# Fitting a minibinder to a Fido domain

Burying a greasy side chain is usually favorable, while burying a charge without a partner is costly. This site poses both problems at once, because its leucines, isoleucines and aromatic rings lie among lysines and arginines. The target is a Fido domain-containing protein from a Candidatus Aenigmatarchaeota archaeon, and a 92-residue minibinder faces it with its second and third helices. All structures here are computer models, and all binding effects are predicted from them, not measured.

Target sequence: MNSEYIISKDQIKWINRKYGGGLRSDAEIESALHLGKGKSAFRKIAYLWRAILVGHPFTDGNKRTALITALTMLKACKIKTGKKVNENLVSGIRKIAGENVTNVNRIERLIRYAVTGD

Starting binder: MEKAKETAEELEKATEELEEKFKKMKKASPKDAEEFKKVVNKFAGKAIDFIGNAFDEKPDDDTSALLDRVIAALIYLMQLLQQVVALAEERQ

A model of the two together, with the target as the first chain:
């Protein structure tokens, strides 16, 4: 497995700054990065999505930050993305945020479904 | 369509030019490093805007095909920004 790019806490915060969000706390993002060490790309993204979409570390732009985080990590892992994958990721983001999904296994399944259709 | 293609091409050209400037910057002053960081942030912001618009609107097929190129440019720009920050910290 060739894991050349792992998004950093500072890169996530920097992405959100474009959307005008303020930072409440980065503790959950830091914890998510730690929990994701040694895990698959889907699991790493799932921890980060939980931290961002449910933990609300930013005052604004959490959904868009979650999307860009996933897209960059998937691309770096050479996992195919495109129009349908993007649409499915957006749908999953809205579901997680709207339902406050905290179960990381369920979040990972949403991400895996978005990428594979299964 | 013509704006999306121009944006993707602009970002790709910018990454090439910034790579060359970064190679020369290892001896540059802290002020030059800060100016370089601002330019990297500008282009990364354009990439983030492009991707964010895809979140709000369903892009046409041409724009969707360009999305992959814009994501690649963003990854490169974020890595470059990280390297610039690390260089500035070593200078103190």
């Amino acid at each position: 497995m060739n894991s050349e790019y792992i998004i950093s806490k500072d890169q996530i915060k920097w992405i959100n700054r474009k959307y005008g969000g303020g930072l409440r706390s980065d503790a959950e993002i830091e914890s998510a990065l730690h929990l994701g060490k040694g895990k698959s790309a889907f699991r790493k993204i799932a921890y980060l999505w939980r931290a961002i979409l449910v933990g609300h570390p930013f005052t604004d732009g959490n959904k868009r930050t979650a999307l860009i985080t996933a897209l960059t990590m998937l691309k770096a892992c050479k996992i195919k993305t495109g129009k349908k994958v993007n649409e499915n990721l957006v749908s999953g983001i809205r579901k997680i945020a709207g339902e406050n999904v905290t179960n990381v296994n369920r979040i990972e399944r949403l991400i895996r479904y978005a990428v594979t259709g299964d | 369509m013509e704006k999306a293609k121009e944006t993707a091409e602009e970002l790709e050209k910018a990454t090439e030019e910034l790579e060359e400037k970064f190679k020369k910057m290892k001896k540059a002053s802290p002020k030059d490093a800060e100016e370089f960081k601002k330019v990297v942030n500008k282009f990364a912001g354009k990439a983030i805007d492009f991707i964010g618009n895809a979140f709000d609107e369903k892009p046409d097929d041409d724009t969707s095909a360009l999305l992959d190129r814009v994501i690649a440019a963003l990854i490169y720009l974020m890595q470059l920004l990280q390297q610039v920050v690390a260089l500035a910290e070593e200078r103190q």

Each step edits the template, meaning the best design so far. Edited residues always belong to the binder.

## 1. D68E/I71R/I75L

In helix 3, D68 forms a salt bridge with target K75, I71 rests on target L71, T72 and K75, and I75 meets the last two. Is it fair to expect D68E/I71R/I75L to outperform the template?

No, predicted binding is on par, so the template stays. E68 keeps the bridge and L75 reaches target Y5 and A76. R71 hydrogen-bonds to the target's backbone and T81 but brings its positive charge near target K75, so gains and costs may cancel.

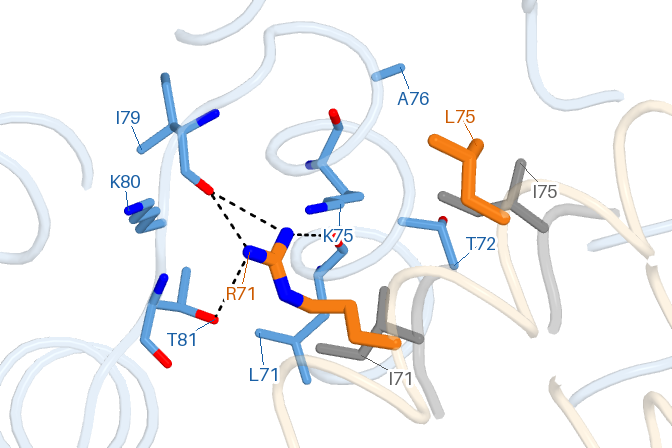
I71R and I75L near target L71, K75, A76 and T81, with old side chains in gray, new ones in orange and target residues in blue. These views use one predicted model apiece and draw its polar contacts as dashes; the discussion ignores those that don't recur across predictions.

## 2. D60T

D60, in the loop before helix 3, has no lasting contact with the target. Does D60T enhance binding?

Yes, predicted binding improves, and the edit enters the template. T60 only grazes target K83, but binder P59 now settles against target K83 and E87, while binder D61 loses its salt bridge to K83. The benefit probably comes from how the loop sits.

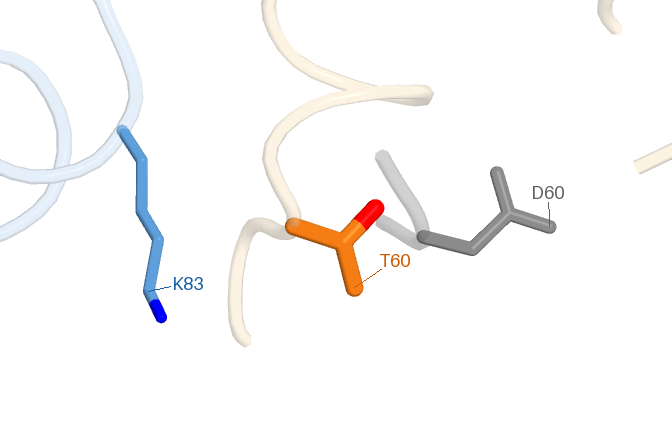
D60T beside target K83.

## 3. D61E/I75L

D61 now just brushes target K83, and I75 lies against target T72, K75 and A76. How would you rate D61E/I75L?

Beneficial, by prediction, and both edits are kept. The longer E61 lies along target K83, while L75 trades target T72 for M1 and Y5. Better reach may help at either position; since I75L also appears in the even result of step 1, it cannot take the credit alone.

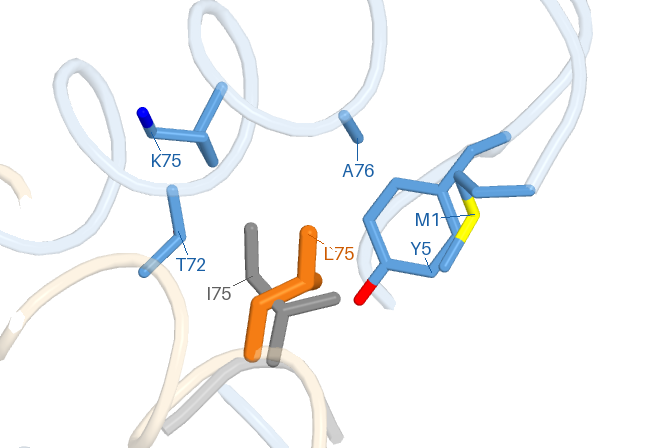
I75L among target M1, Y5, T72, K75 and A76.

## 4. P59R/E61D/L75M

P59 touches target K83 and E87, E61 touches K83, and L75 touches target M1, Y5, K75 and A76. How would P59R/E61D/L75M change engagement with the target?

Modelled engagement weakens, and the edits are dropped. R59 and D61 only skim target K83, and M75 loses target M1 and Y5 while meeting T72. The packing gained in the previous two steps is largely undone, which plausibly explains the decline.

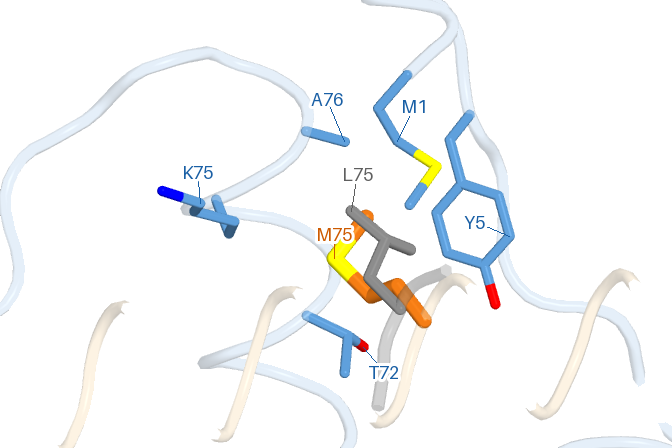
L75M with target M1, Y5, T72, K75 and A76.

## 5. I51V/L81F/E89K

I51, in helix 2, contacts target I68. In helix 3, L81 contacts target W14, and E89 has no steady partner. Does I51V/L81F/E89K make the association less stable?

No, it is predicted to become more stable, and all three edits join the template. V51 touches target L67 as well as I68, whereas F81 and K89 make no lasting contact. The smaller valine may let the helix seat better, but no step tests it alone.

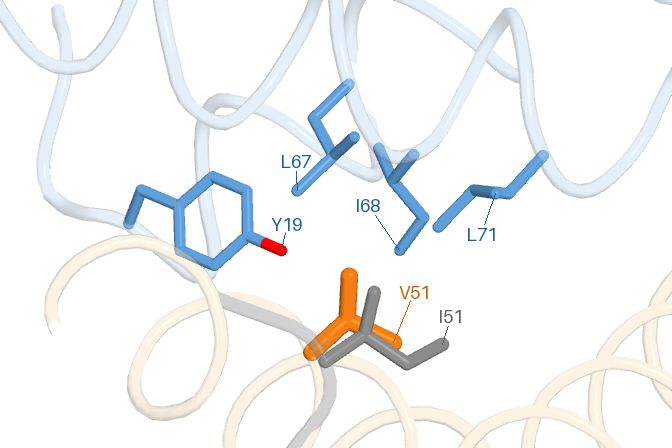
I51V near target Y19, L67, I68 and L71.

## 6. I48M/D56Q/S64H

I48 nestles among target W14, I15, K18, Y19 and I68, and D56 pairs with target R64. S64 sits against target G82 and K83, hydrogen-bonding to the K83 backbone and to N86. Would you be correct to expect I48M/D56Q/S64H to beat the template?

No, it underperforms in the prediction and is set aside. M48 loses target I68, neutral Q56 cannot form the salt bridge, and H64 gives up target G82 and the backbone bond. Any of these losses could contribute.

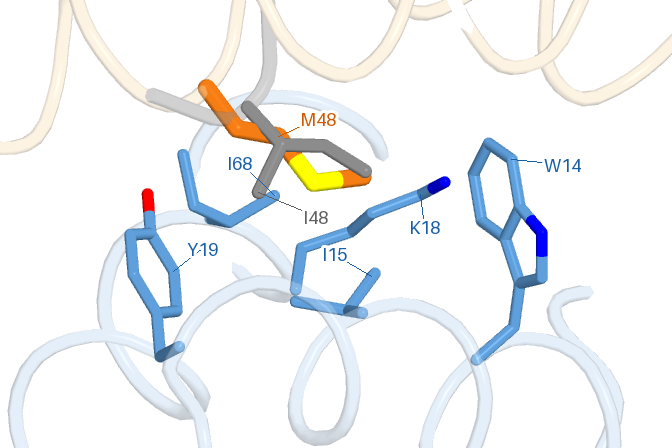
I48M among target W14, I15, K18, Y19 and I68.

## 7. G45P

G45, within helix 2, makes only glancing contact with target K18. Does G45P enhance binding?

No, it sharply reduces predicted binding and is discarded. P45 does press on target K18, but binder A44 and I48 lose target W14, and I48 also loses K18. Proline lacks the backbone NH that a helix needs, so it probably distorts this stretch.

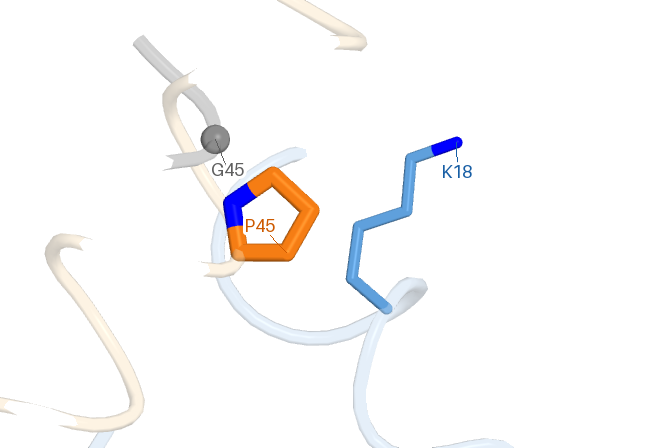
G45P next to target K18.

## 8. S64D/Y76W

S64 occupies its spot by target G82, K83 and N86, while Y76, further along helix 3, leans on target M1. What is your verdict on S64D/Y76W?

Very harmful, according to the models, so neither edit is kept. D64 still bonds to target N86 and finds the backbone of K84, but no longer rests on G82 and K83. W76 has no steady partner. Aspartate may fit poorly so close to the target's backbone, though the tryptophan could share the blame.

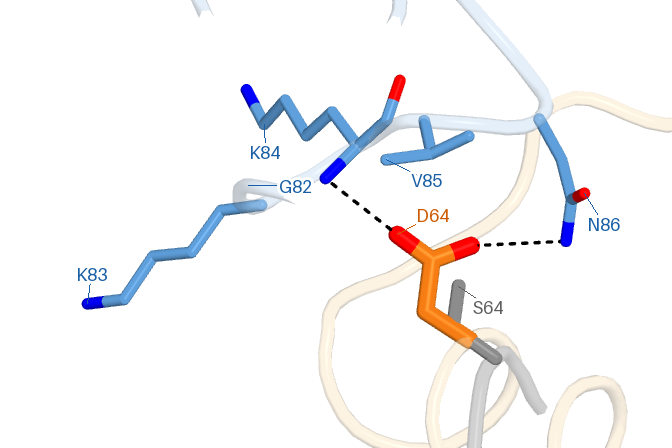
S64D beside target G82, K83, K84 and N86.

## 9. E61K/M78E

E61 lies along target K83, and M78, in helix 3, fits among target Y5, I7, Q11 and I15. How would E61K/M78E alter engagement?

Predicted engagement weakens greatly, and the template stands. The models settle on no reliable arrangement, so new contacts cannot be described. Chemistry suggests two causes: a lysine facing another lysine, and a carboxylate pushed into a largely greasy patch.

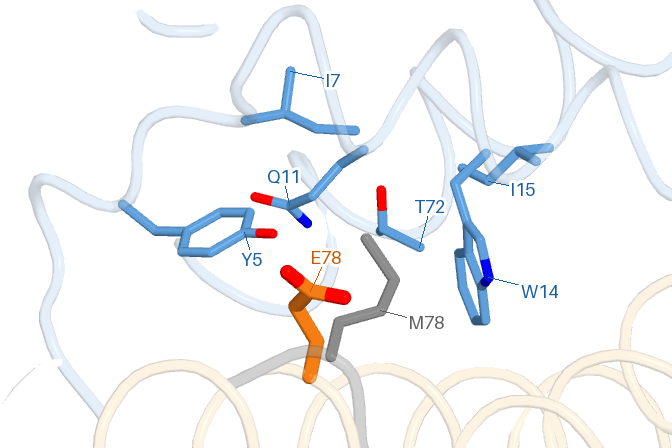
M78E with target Y5, I7, Q11, W14 and I15.

## 10. A44V/T60E

A44, in helix 2, rests on target W14, and T60 grazes target K83. Does A44V/T60E destabilize the association?

Yes, the modelled association is much less stable, and the pair is dropped. Both new residues keep the old contacts, but binder I48 loses target W14, and binder G52 loses its backbone hydrogen bonds to target Y19 and R64. Valine's bulk may displace helix 2, or restoring an acid at position 60 may undo the benefit of step 2.

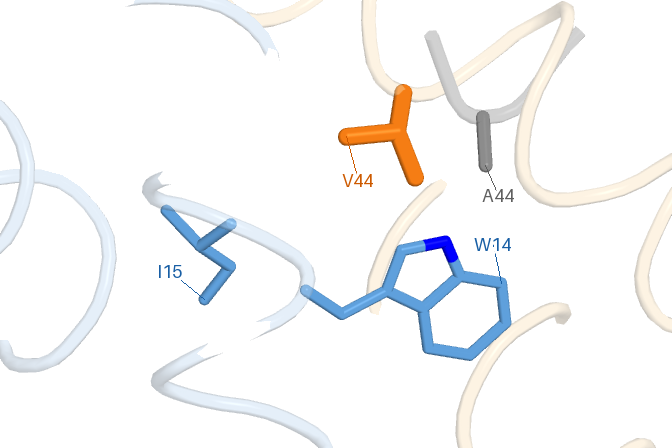
A44V near target W14 and I15.

## 11. L67G/L75R

In helix 3, L67 touches target L71, and L75 touches target Y5, K75 and A76. Is it correct to expect L67G/L75R to outdo the template?

No, its predicted binding is weaker, and it is not kept. G67 has no side chain to offer, and R75 exchanges target Y5 for T72 while staying beside K75. Lost hydrophobic contact, a more flexible helix and neighboring positive charges are all plausible costs.

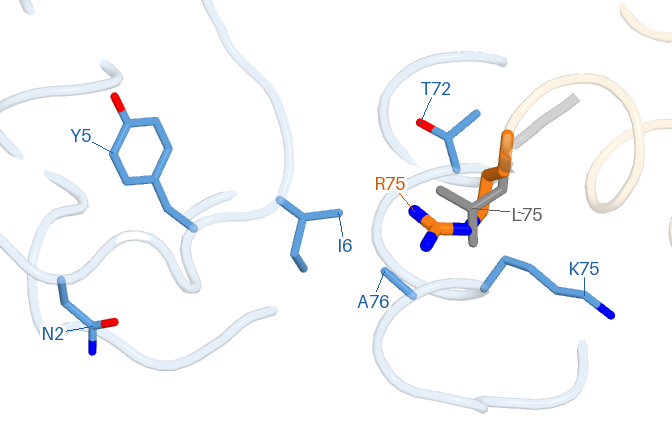
L75R near target Y5, T72, K75 and A76.

## 12. D68L

D68 still holds its salt bridge to target K75. Does D68L improve binding?

No, computed binding falls, so aspartate stays. L68 hardly reaches target K75 or T81. Because the glutamate in step 1 preserves the bridge in a design that holds level, negative charge seems to be what this position needs.

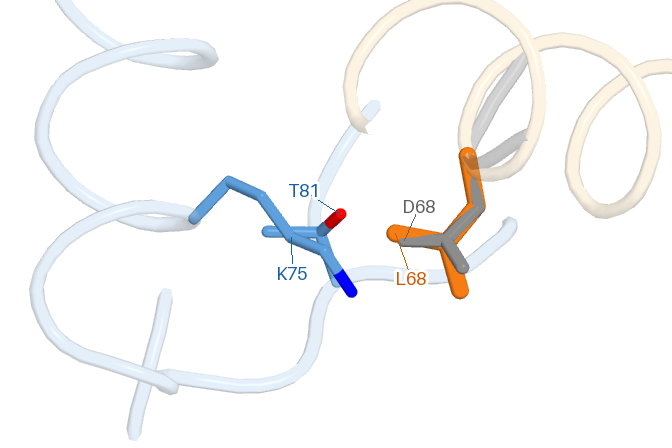
D68L beside target K75 and T81.

## 13. S64A/Q79Y

S64 packs and hydrogen-bonds around target G82, K83 and N86, and Q79, in helix 3, touches target M1 and Y5. How do you rate S64A/Q79Y?

Most likely neutral, the models say, and the template is unchanged. A64 stays against target G82 and K83 without the hydrogen bonds, while Y79 finds no steady contact. Small size may therefore matter more at position 64 than the hydroxyl does.

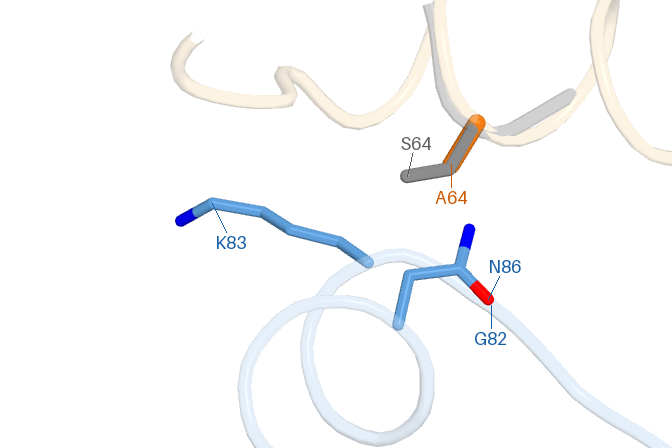
A close view of S64A with target G82, K83 and N86.

## 14. S64F/I71L/Q79L

S64 adjoins target G82, K83 and N86, I71 spans target L71, T72 and K75, and Q79 meets target M1 and Y5. What would S64F/I71L/Q79L do to engagement?

It weakens predicted engagement and is set aside. F64 spreads over target K83, N86, E87 and V90, but the binder shifts and its I48 leaves target W14 and K18. Binder L71 keeps only target L71, and L79 has no steady partner. The large ring may be levering the binder out of place.

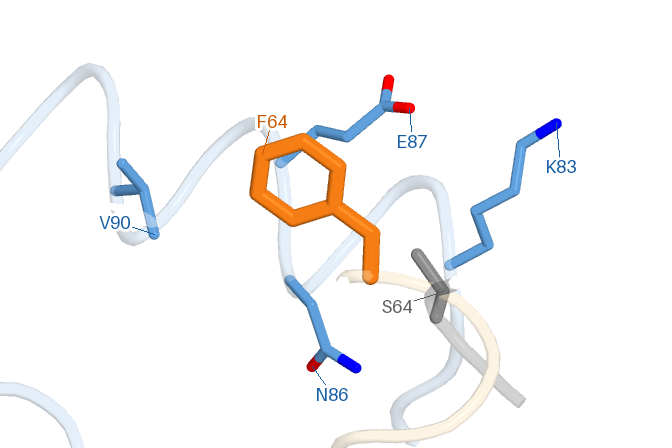
S64F by target K83, N86, E87 and V90, with the old binder laid onto the new pose.

## 15. L67Y

Binder L67 makes a hydrophobic contact with target L71. Does L67Y make the association less stable?

Yes, predicted stability drops, and leucine remains. Y67 loses target L71 and only brushes N86, while binder I48 parts from target W14. With glycine in step 11 also missing that leucine, a medium-sized aliphatic side chain appears to fit best.

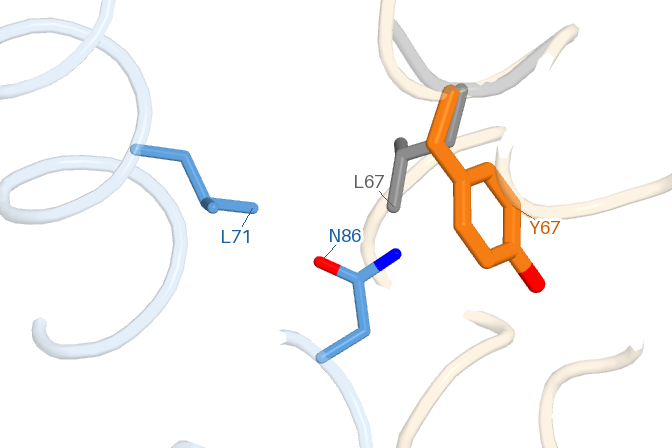
L67Y near target L71 and N86.

## 16. D56M

D56, in helix 2, pairs its charge with target R64. Is it fair to expect D56M to surpass the template?

No, it is predicted to underperform and is dropped. M56 makes no lasting contact, and binder G52 loses its backbone bond to target R64. As with the glutamine in step 6, the missing salt bridge is a likely cost, and here the edit stands alone.

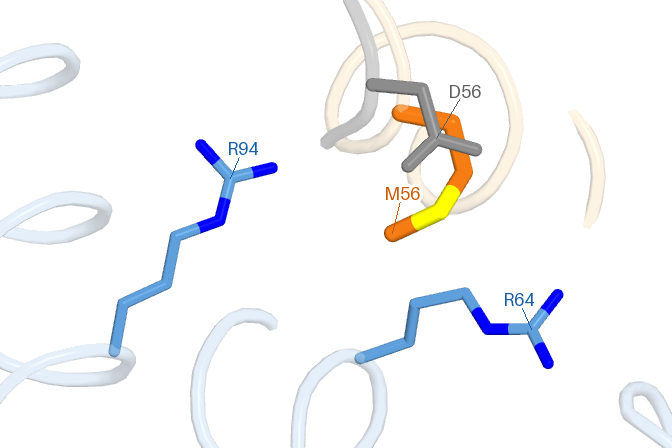
D56M with target R64 and R94.

## What this target wants

The overall best design comes from step 5 and carries I51V/D60T/D61E/I75L/L81F/E89K. It is predicted to bind far better than the start, with a confidently modelled interface.

Final binder: MEKAKETAEELEKATEELEEKFKKMKKASPKDAEEFKKVVNKFAGKAIDFVGNAFDEKPTEDTSALLDRVIAALLYLMQLFQQVVALAKERQ

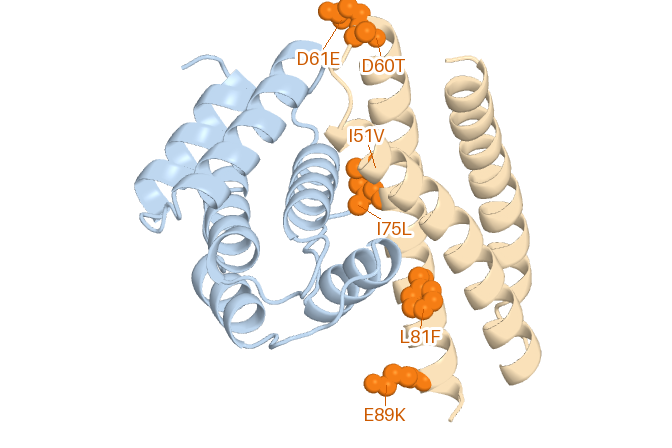
The whole final complex, with the target in pale blue, the binder in pale orange and side chains that differ from the start as orange spheres.

The predictions favor a hydrophobic face on both helices. On helix 2, I48 fills the patch around target W14, I15 and Y19, V51 meets target L67 and I68, and F55, never edited, reaches target V90 and I93. On helix 3, L67 and I71 cover target L71, while L75 and M78 extend to target Y5.

They also favor acids opposite the target's positive charges: D56 for R64 and D68 for K75, each supported by a single edit, and less certainly E61 for K83. The loop does best with P59 and T60, and position 64 with a small serine or alanine.

The models argue against proline at 45, tyrosine at 67 and greasy replacements for the bridging aspartates. Combined edits also caution against bulk at 44 or 64, an acid at 60, 64 or 78, glycine at 67, and positive charge at 61 or 75.